The binder, a nanobody, covered a patch of strands and adjoining loops on an AprI/Inh family metalloprotease inhibitor from an unclassified Pseudomonas. All structures and outcomes described here were computed predictions rather than measurements.

Target sequence: MTPQTLSCRAAAWLLATLMMFYGAITMASSLLLADPSELVGHWQLQQAAQPGNSCALDLLQNAALGDGAECLSKWIGEAAVGWFPEPDGIAITGREGSRVIFFSRQKEGLYEARLKTDELIVLQRAR

Starting nanobody, numbered sequentially along the chain: QVQLQESGGGLVQAGGSLRLSCAASGRTDSIYTMGWFRQAPGKEREFVTAIITSVDFANYADSVKGRFTISRDNAKNTAYLQMNSLKPEDTAVYYCAGMEGFGGEAESEYDYWGQGTQVTVSS

A model of the two together, with the target as the first chain:
Amino acid sequence: MTPQTLSCRAAAWLLATLMMFYGAITMASSLLLADPSELVGHWQLQQAAQPGNSCALDLLQNAALGDGAECLSKWIGEAAVGWFPEPDGIAITGREGSRVIFFSRQKEGLYEARLKTDELIVLQRAR
Amino acid sequence: QVQLQESGGGLVQAGGSLRLSCAASGRTDSIYTMGWFRQAPGKEREFVTAIITSVDFANYADSVKGRFTISRDNAKNTAYLQMNSLKPEDTAVYYCAGMEGFGGEAESEYDYWGQGTQVTVSS
């Protein structure tokens, strides 16, 4: 889409409408973006090759990781401190706020990621 | 509701091979993990192997690694257990199991069970 050349009032309406339209279309057209409130709660992490090697992982309302953050940090080899929903997944963030690992949605309540070692880990709602 | 049906059991000599099948019917799109357990006479049922809907990943009990291979045909909703280099200690009733989430090695984690098929390995 080319830059807008409309009048100030029309440009303001078009920009507001366009931003709402682009936001809605982008989110609705190809990817699922979960509301944070739908993801908050108690989860379980498991290393798929060694399912007994598991941790709790709490996703807190303030976008922080609770119980289990230190366990996940050990598995990925860097600090895991926060989280936020991304299209079709959950991003885990480090101390600098960048993504350190991404959990891809497989179905409601069940996500997968790969460690740097290519080991599969599973994040699912705690039973 | 999901129903599981095993087939392919039988009598085989040590060193031989056997292929088990587990056909799933019903709400099969809800299953994320399918696996095999076995129970020898006088023993508790034990984990053998499991595969998740991502067909590139499977777990194996140490006692069967390198000899058994699990696979899945998603179009047929069927899991297969290829058993090679069979030993008398592999003699057991083999059960197919399934669940909607990721399942580990504990049988209590699995929601759906077949009726079992006998495998007998003679020396």

At the start, CDR1 met target K107, L110 and E112, and CDR2 lay against target A48, A49 and L120. CDR3 reached target K107, R127 and the surface around Q46, P51, V122 and Q124.

## Design 1

With Y32V+S54R+F102M, predicted binding was much weaker than for the starting sequence. Binder Y32 in CDR1 had packed on target L110 and hydrogen-bonded to E112, while binder F102 in CDR3 had covered target Q46, A48, P51 and V122. Removing both rings may have cost too much packing, but the variant had no reliable pose to check.

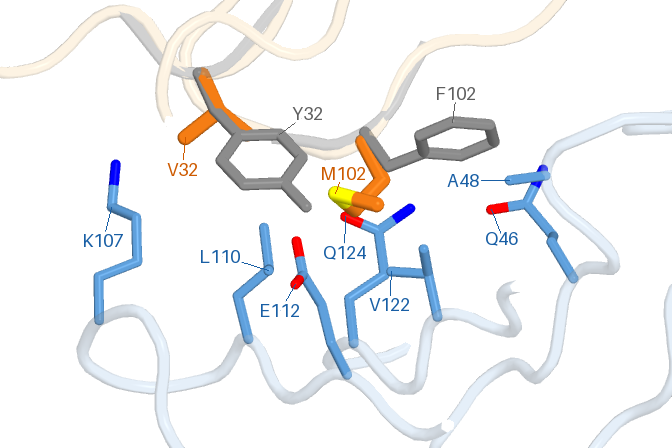
F102M and Y32V overlaid on the parent's pose near target L110, E112 and V122, with old side chains gray, new ones orange and target residues blue. Dashes in these pictures mark polar contacts in a single prediction; the text goes by what most predictions agree on, which may be fewer bonds.

## Design 2

S54R+D56G+G101F improved predicted binding and became the parent sequence. In CDR2, S54 had only grazed target E112, whereas the long, positive arginine formed a salt bridge with it and a hydrogen bond to target Q106. In CDR3, F101 packed on target K107 and L110, where glycine had offered almost nothing. Both gains plausibly helped, despite the loss of binder N59's hydrogen bond to the target A48 backbone. Position 56 made no lasting contact before or after.

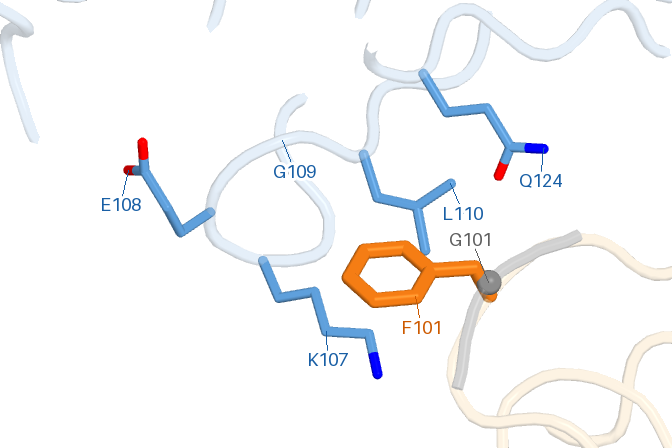
G101F beside target K107, G109 and L110.

## Design 3

E100K+F102L was predicted to bind far more weakly, and no trustworthy pose emerged. Binder E100 had bonded to target K107 through its backbone, so a lysine there might have brought like charges together. The effect could not be separated from that of shrinking binder F102.

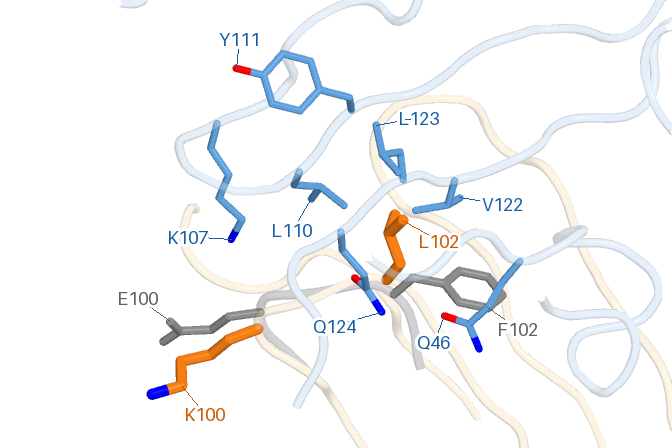
F102L and E100K overlaid on the parent's pose near target Q46, K107 and V122.

## Design 4

F57P+M99A outperformed the parent sequence in silico and replaced it. Proline in CDR2 kept the packing on target L120 but gave up phenylalanine's contacts with A48 and A49. Alanine in CDR3 dropped a marginal contact with target R127. These losses do not explain the gain.

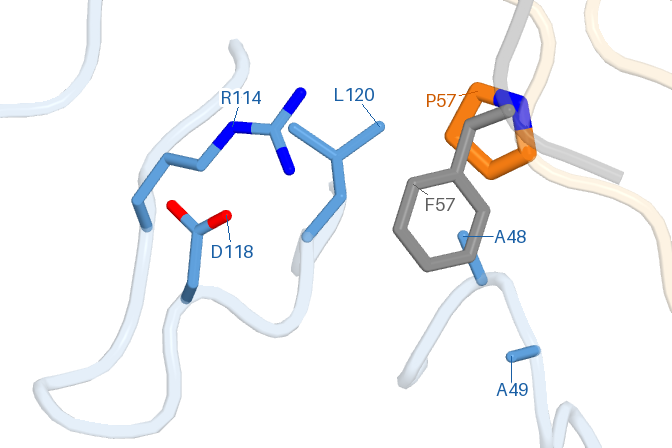
F57P near target A48, A49 and L120.

## Design 5

Predicted binding fell sharply with Y32R+P57V+F101Y. The parent had packed Y32 on target L110 and E112, P57 on L120, and F101 on K107, G109 and L110. Arginine might have seemed a good partner for target E112, but the variant could not be placed with confidence, and the cause stayed open.

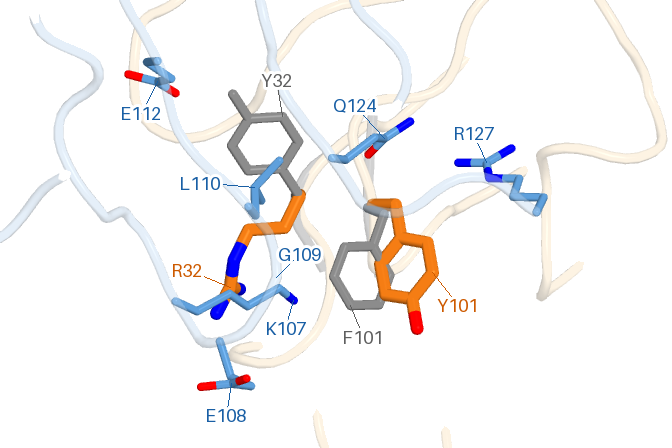
F101Y and Y32R overlaid on the parent's pose near target K107, L110 and E112.

## Design 6

N59L+E100D+E109G left predicted binding essentially unchanged, so the parent sequence was kept. Binder L59 lay on target A49 and P51 as asparagine had, and D100 retained the backbone bond to target K107. Glycine at binder 109 lost hydrogen bonds to target Q46 and R127, perhaps offset by new packing of binder E105 on target P51.

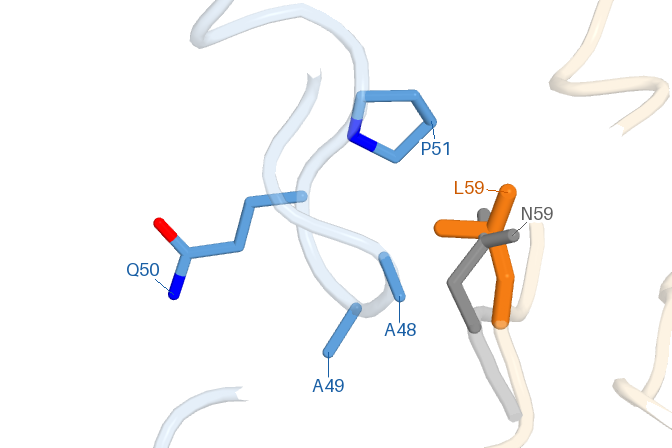
N59L beside target A49 and P51.

## Design 7

E100L+F102W was predicted to bind about as well as the parent sequence and was not carried forward. Binder L100 still bonded to target K107, as a backbone interaction allows. Tryptophan covered the same surface as F102 and added hydrogen bonds to target A48 and R127, while binder Y32 gained packing on target V122. There was room for a larger ring, but the extra contacts brought no net benefit.

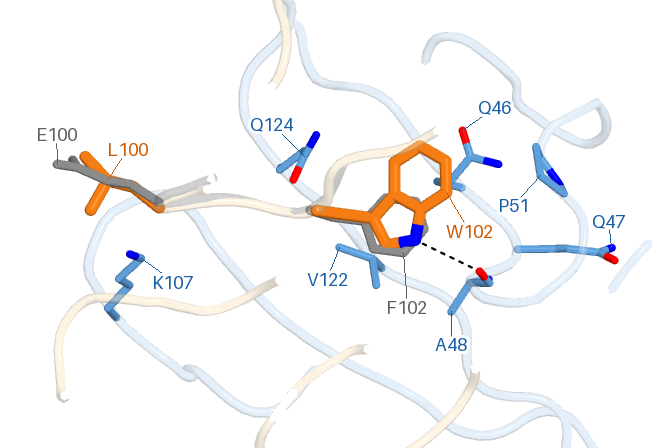
F102W and E100L with target Q46, A48, K107 and V122.

## Design 8

Y32D+F102L underperformed badly in silico, with no dependable pose. Aspartate removed the binder ring that had covered target L110 and would have put a negative charge near target E112. That was a plausible liability, although binder F102 changed too.

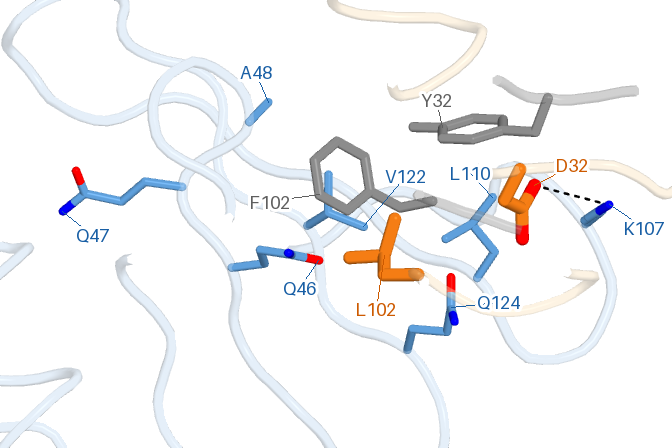
F102L and Y32D near target Q46, L110 and V122.

## Design 9

For Y32E+N59R, predicted binding was greatly reduced. Binder E32 still packed on target L110, but tyrosine's hydrogen bond to target E112 gave way to a close approach of like charges. Binder R59 kept its contacts with target A49 and P51 and added A48, which made position 32 the likelier cause.

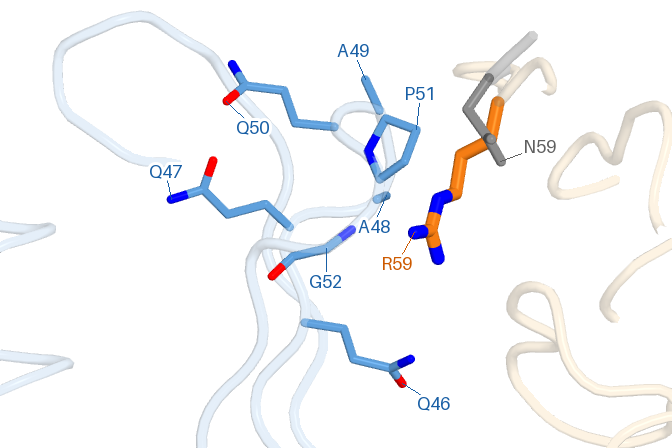
N59R along target A48, A49 and P51.

## Design 10

P57L+F102L was predicted to bind more tightly and became the new parent sequence. Binder L57 traded target L120 for A48 and A49, small nonpolar residues that suit an aliphatic partner. L102 let go of target A48 but kept Q46, P51, V122 and the backbone bond to Q124, adding another to R127. Binder F101 also reached target Q124, while N59 lost its packing.

Neither mutation was tested alone. Still, leucine was evidently acceptable at 102, which cast suspicion on E100K and Y32D in designs 3 and 8.

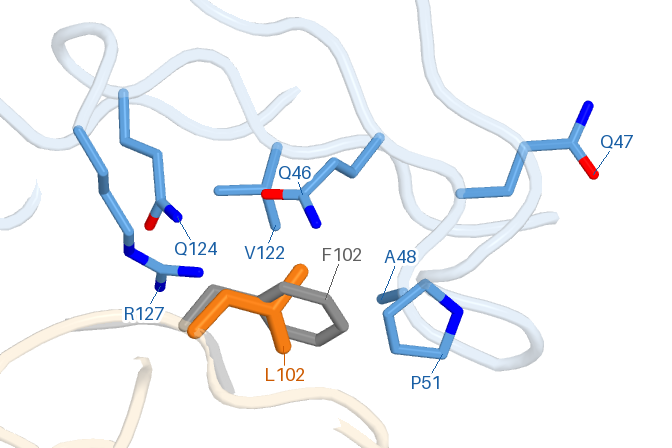
F102L among target Q46, P51, V122, Q124 and R127.

## Design 11

L57F+E109S made predicted binding much weaker. Binder F57 sat on target R114 and L120 instead of A48 and A49, and serine lost the salt bridge that binder E109 made with target R127 in this parent. Binder L102 also slipped off target P51, though N59 regained its packing. Since design 6 had tolerated losing E109, the salt bridge may be only part of the explanation.

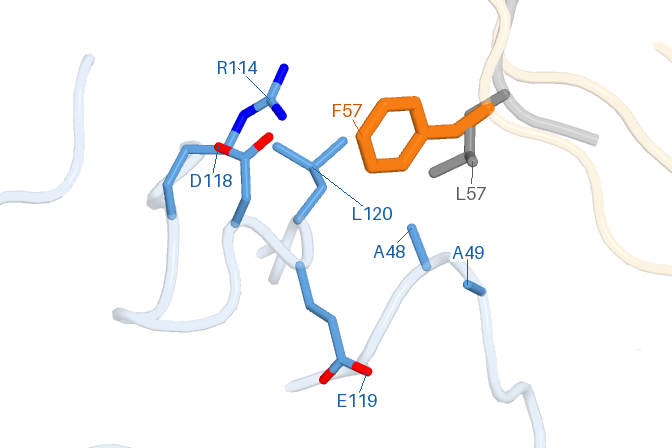
L57F near target A48, A49, R114 and L120.

## Design 12

Y32R+I52N+L102V was predicted to bind far worse and gave no convincing pose. Binder I52 in CDR2 had only brushed target A48 and L120. Losing Y32 from target L110 and E112, or shortening L102 against Q46, P51 and V122, seemed more likely to matter.

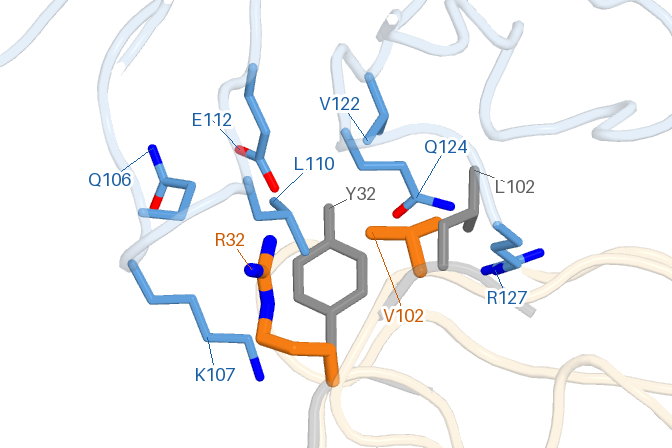
L102V and Y32R overlaid on the parent's pose near target L110, E112 and V122.

## Design 13

With R54K+L57F+F101G, predicted binding dropped steeply. Binder K54 kept the hydrogen bond to target Q106 but not the salt bridge with E112, and G101 gave up the ring's packing on target K107, G109, L110 and Q124. Binder F57 stayed on target A48 and A49, and N59 recovered its bond to A48. The damage therefore probably came from undoing the gains of design 2.

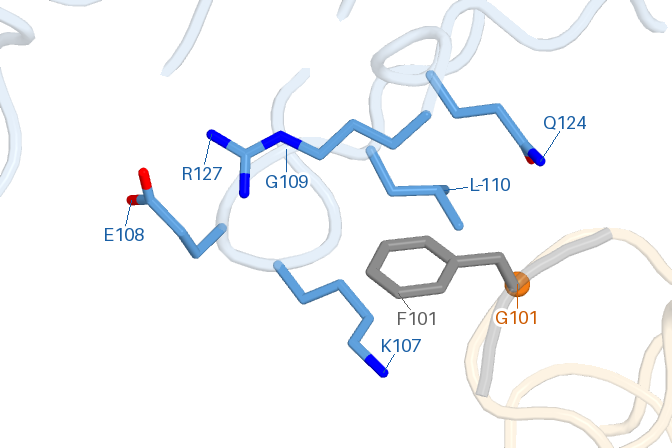
G101 replacing phenylalanine beside target K107, L110 and Q124.

## Design 14

Y32F+L57Y+G103T fell far short of the parent sequence in silico. Binder F32 stayed on target L110 but, lacking the hydroxyl, lost E112. Binder Y57 added packing on target L120 and a hydrogen bond to R114, I52 settled on target A48, and T103 in CDR3 remained peripheral. The missing hydroxyl was the clearest loss, though strain from the other mutations could not be excluded.

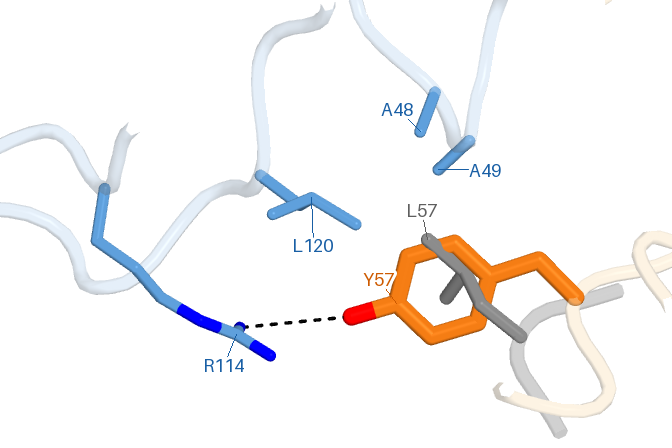
L57Y with target A48, A49, R114 and L120.

## Design 15

N59F+G104K reduced predicted binding. Binder F59 hardly met the target, much like N59. Lysine in CDR3 reached the backbone of target Q47 and Q50, where glycine had only skimmed P51, while binder L102 shifted from target P51 to A48. The new hydrogen bonds may not have repaid that rearrangement.

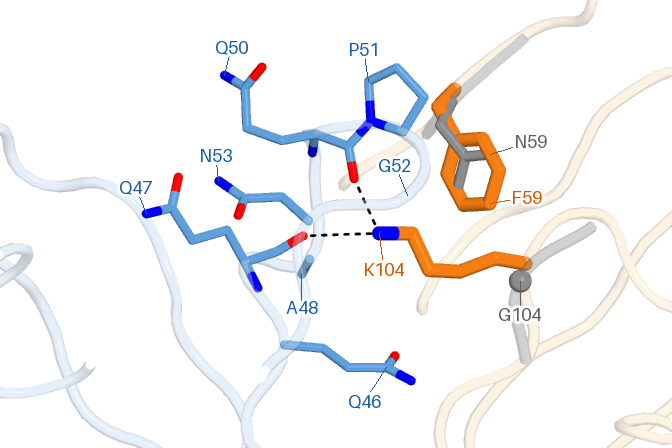
G104K and N59F near target Q47, A48, Q50 and P51.

## Design 16

Y32M+E100Y+L102H was predicted to bind much more weakly, without a credible pose. Methionine could not have reproduced binder Y32's hydrogen bond to target E112, and histidine would have brought polarity against target P51 and V122. Any effect of binder Y100 near target K107 remained unresolved.

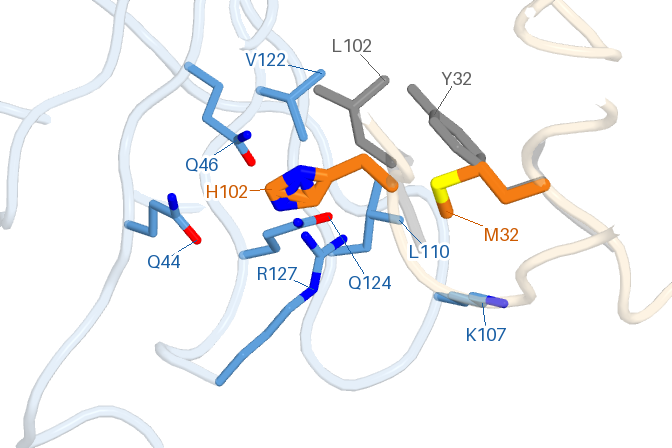
L102H and Y32M overlaid on the parent's pose near target Q46, L110 and V122.

## Design 17

Predicted binding was weaker with S30P+I52L+E100L. Binder P30 in CDR1 and L100 both retained backbone bonds to target K107, and L52 stayed as marginal as isoleucine. The contacts offered no explanation for the decline.

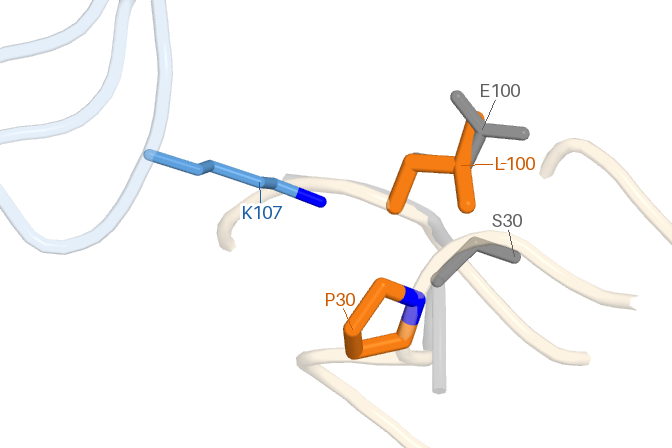
E100L and S30P beside target K107.

## What the target favors

Design 10 was the best overall, predicted to bind far better than the start. It carried S54R+D56G+F57L+M99A+G101F+F102L.

Final sequence: QVQLQESGGGLVQAGGSLRLSCAASGRTDSIYTMGWFRQAPGKEREFVTAIITRVGLANYADSVKGRFTISRDNAKNTAYLQMNSLKPEDTAVYYCAGAEFLGGEAESEYDYWGQGTQVTVSS

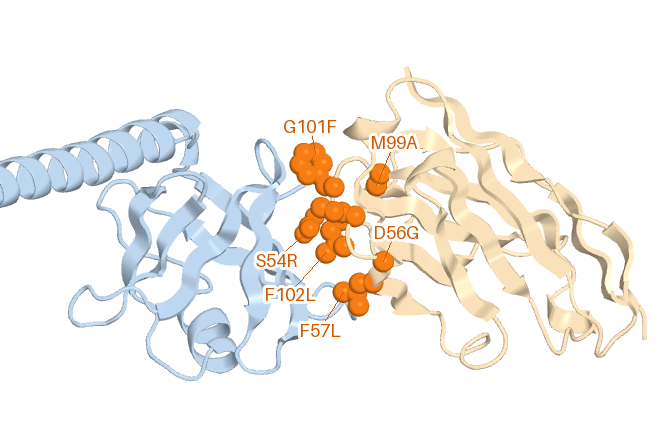
The final complex, with the target pale blue, the binder pale orange and side chains that differ from the start as orange spheres.

The predictions favored tyrosine at binder 32, with its ring on target L110 and its hydroxyl available to E112. Every design that replaced it did much worse, although each carried other mutations. They also favored arginine at 54 for target Q106 and E112, and phenylalanine at 101 across target K107, G109, L110 and Q124.

Binder 102 suited a sizeable hydrophobic side chain against target Q46, P51 and V122, with leucine, phenylalanine and tryptophan all accommodated. Leucine at 57 on target A48 and A49 featured in the best combination. Binder 30 and 100 held target K107 through their backbones, and E109 paired with target R127, though its importance was less certain.

The predictions argued against an acid at binder 32 facing target E112, against stripping the ring from 101, and, more tentatively, against lysine at 100. Extra hydrogen bonds from 57, 102 or 104 did not by themselves signal better predicted binding.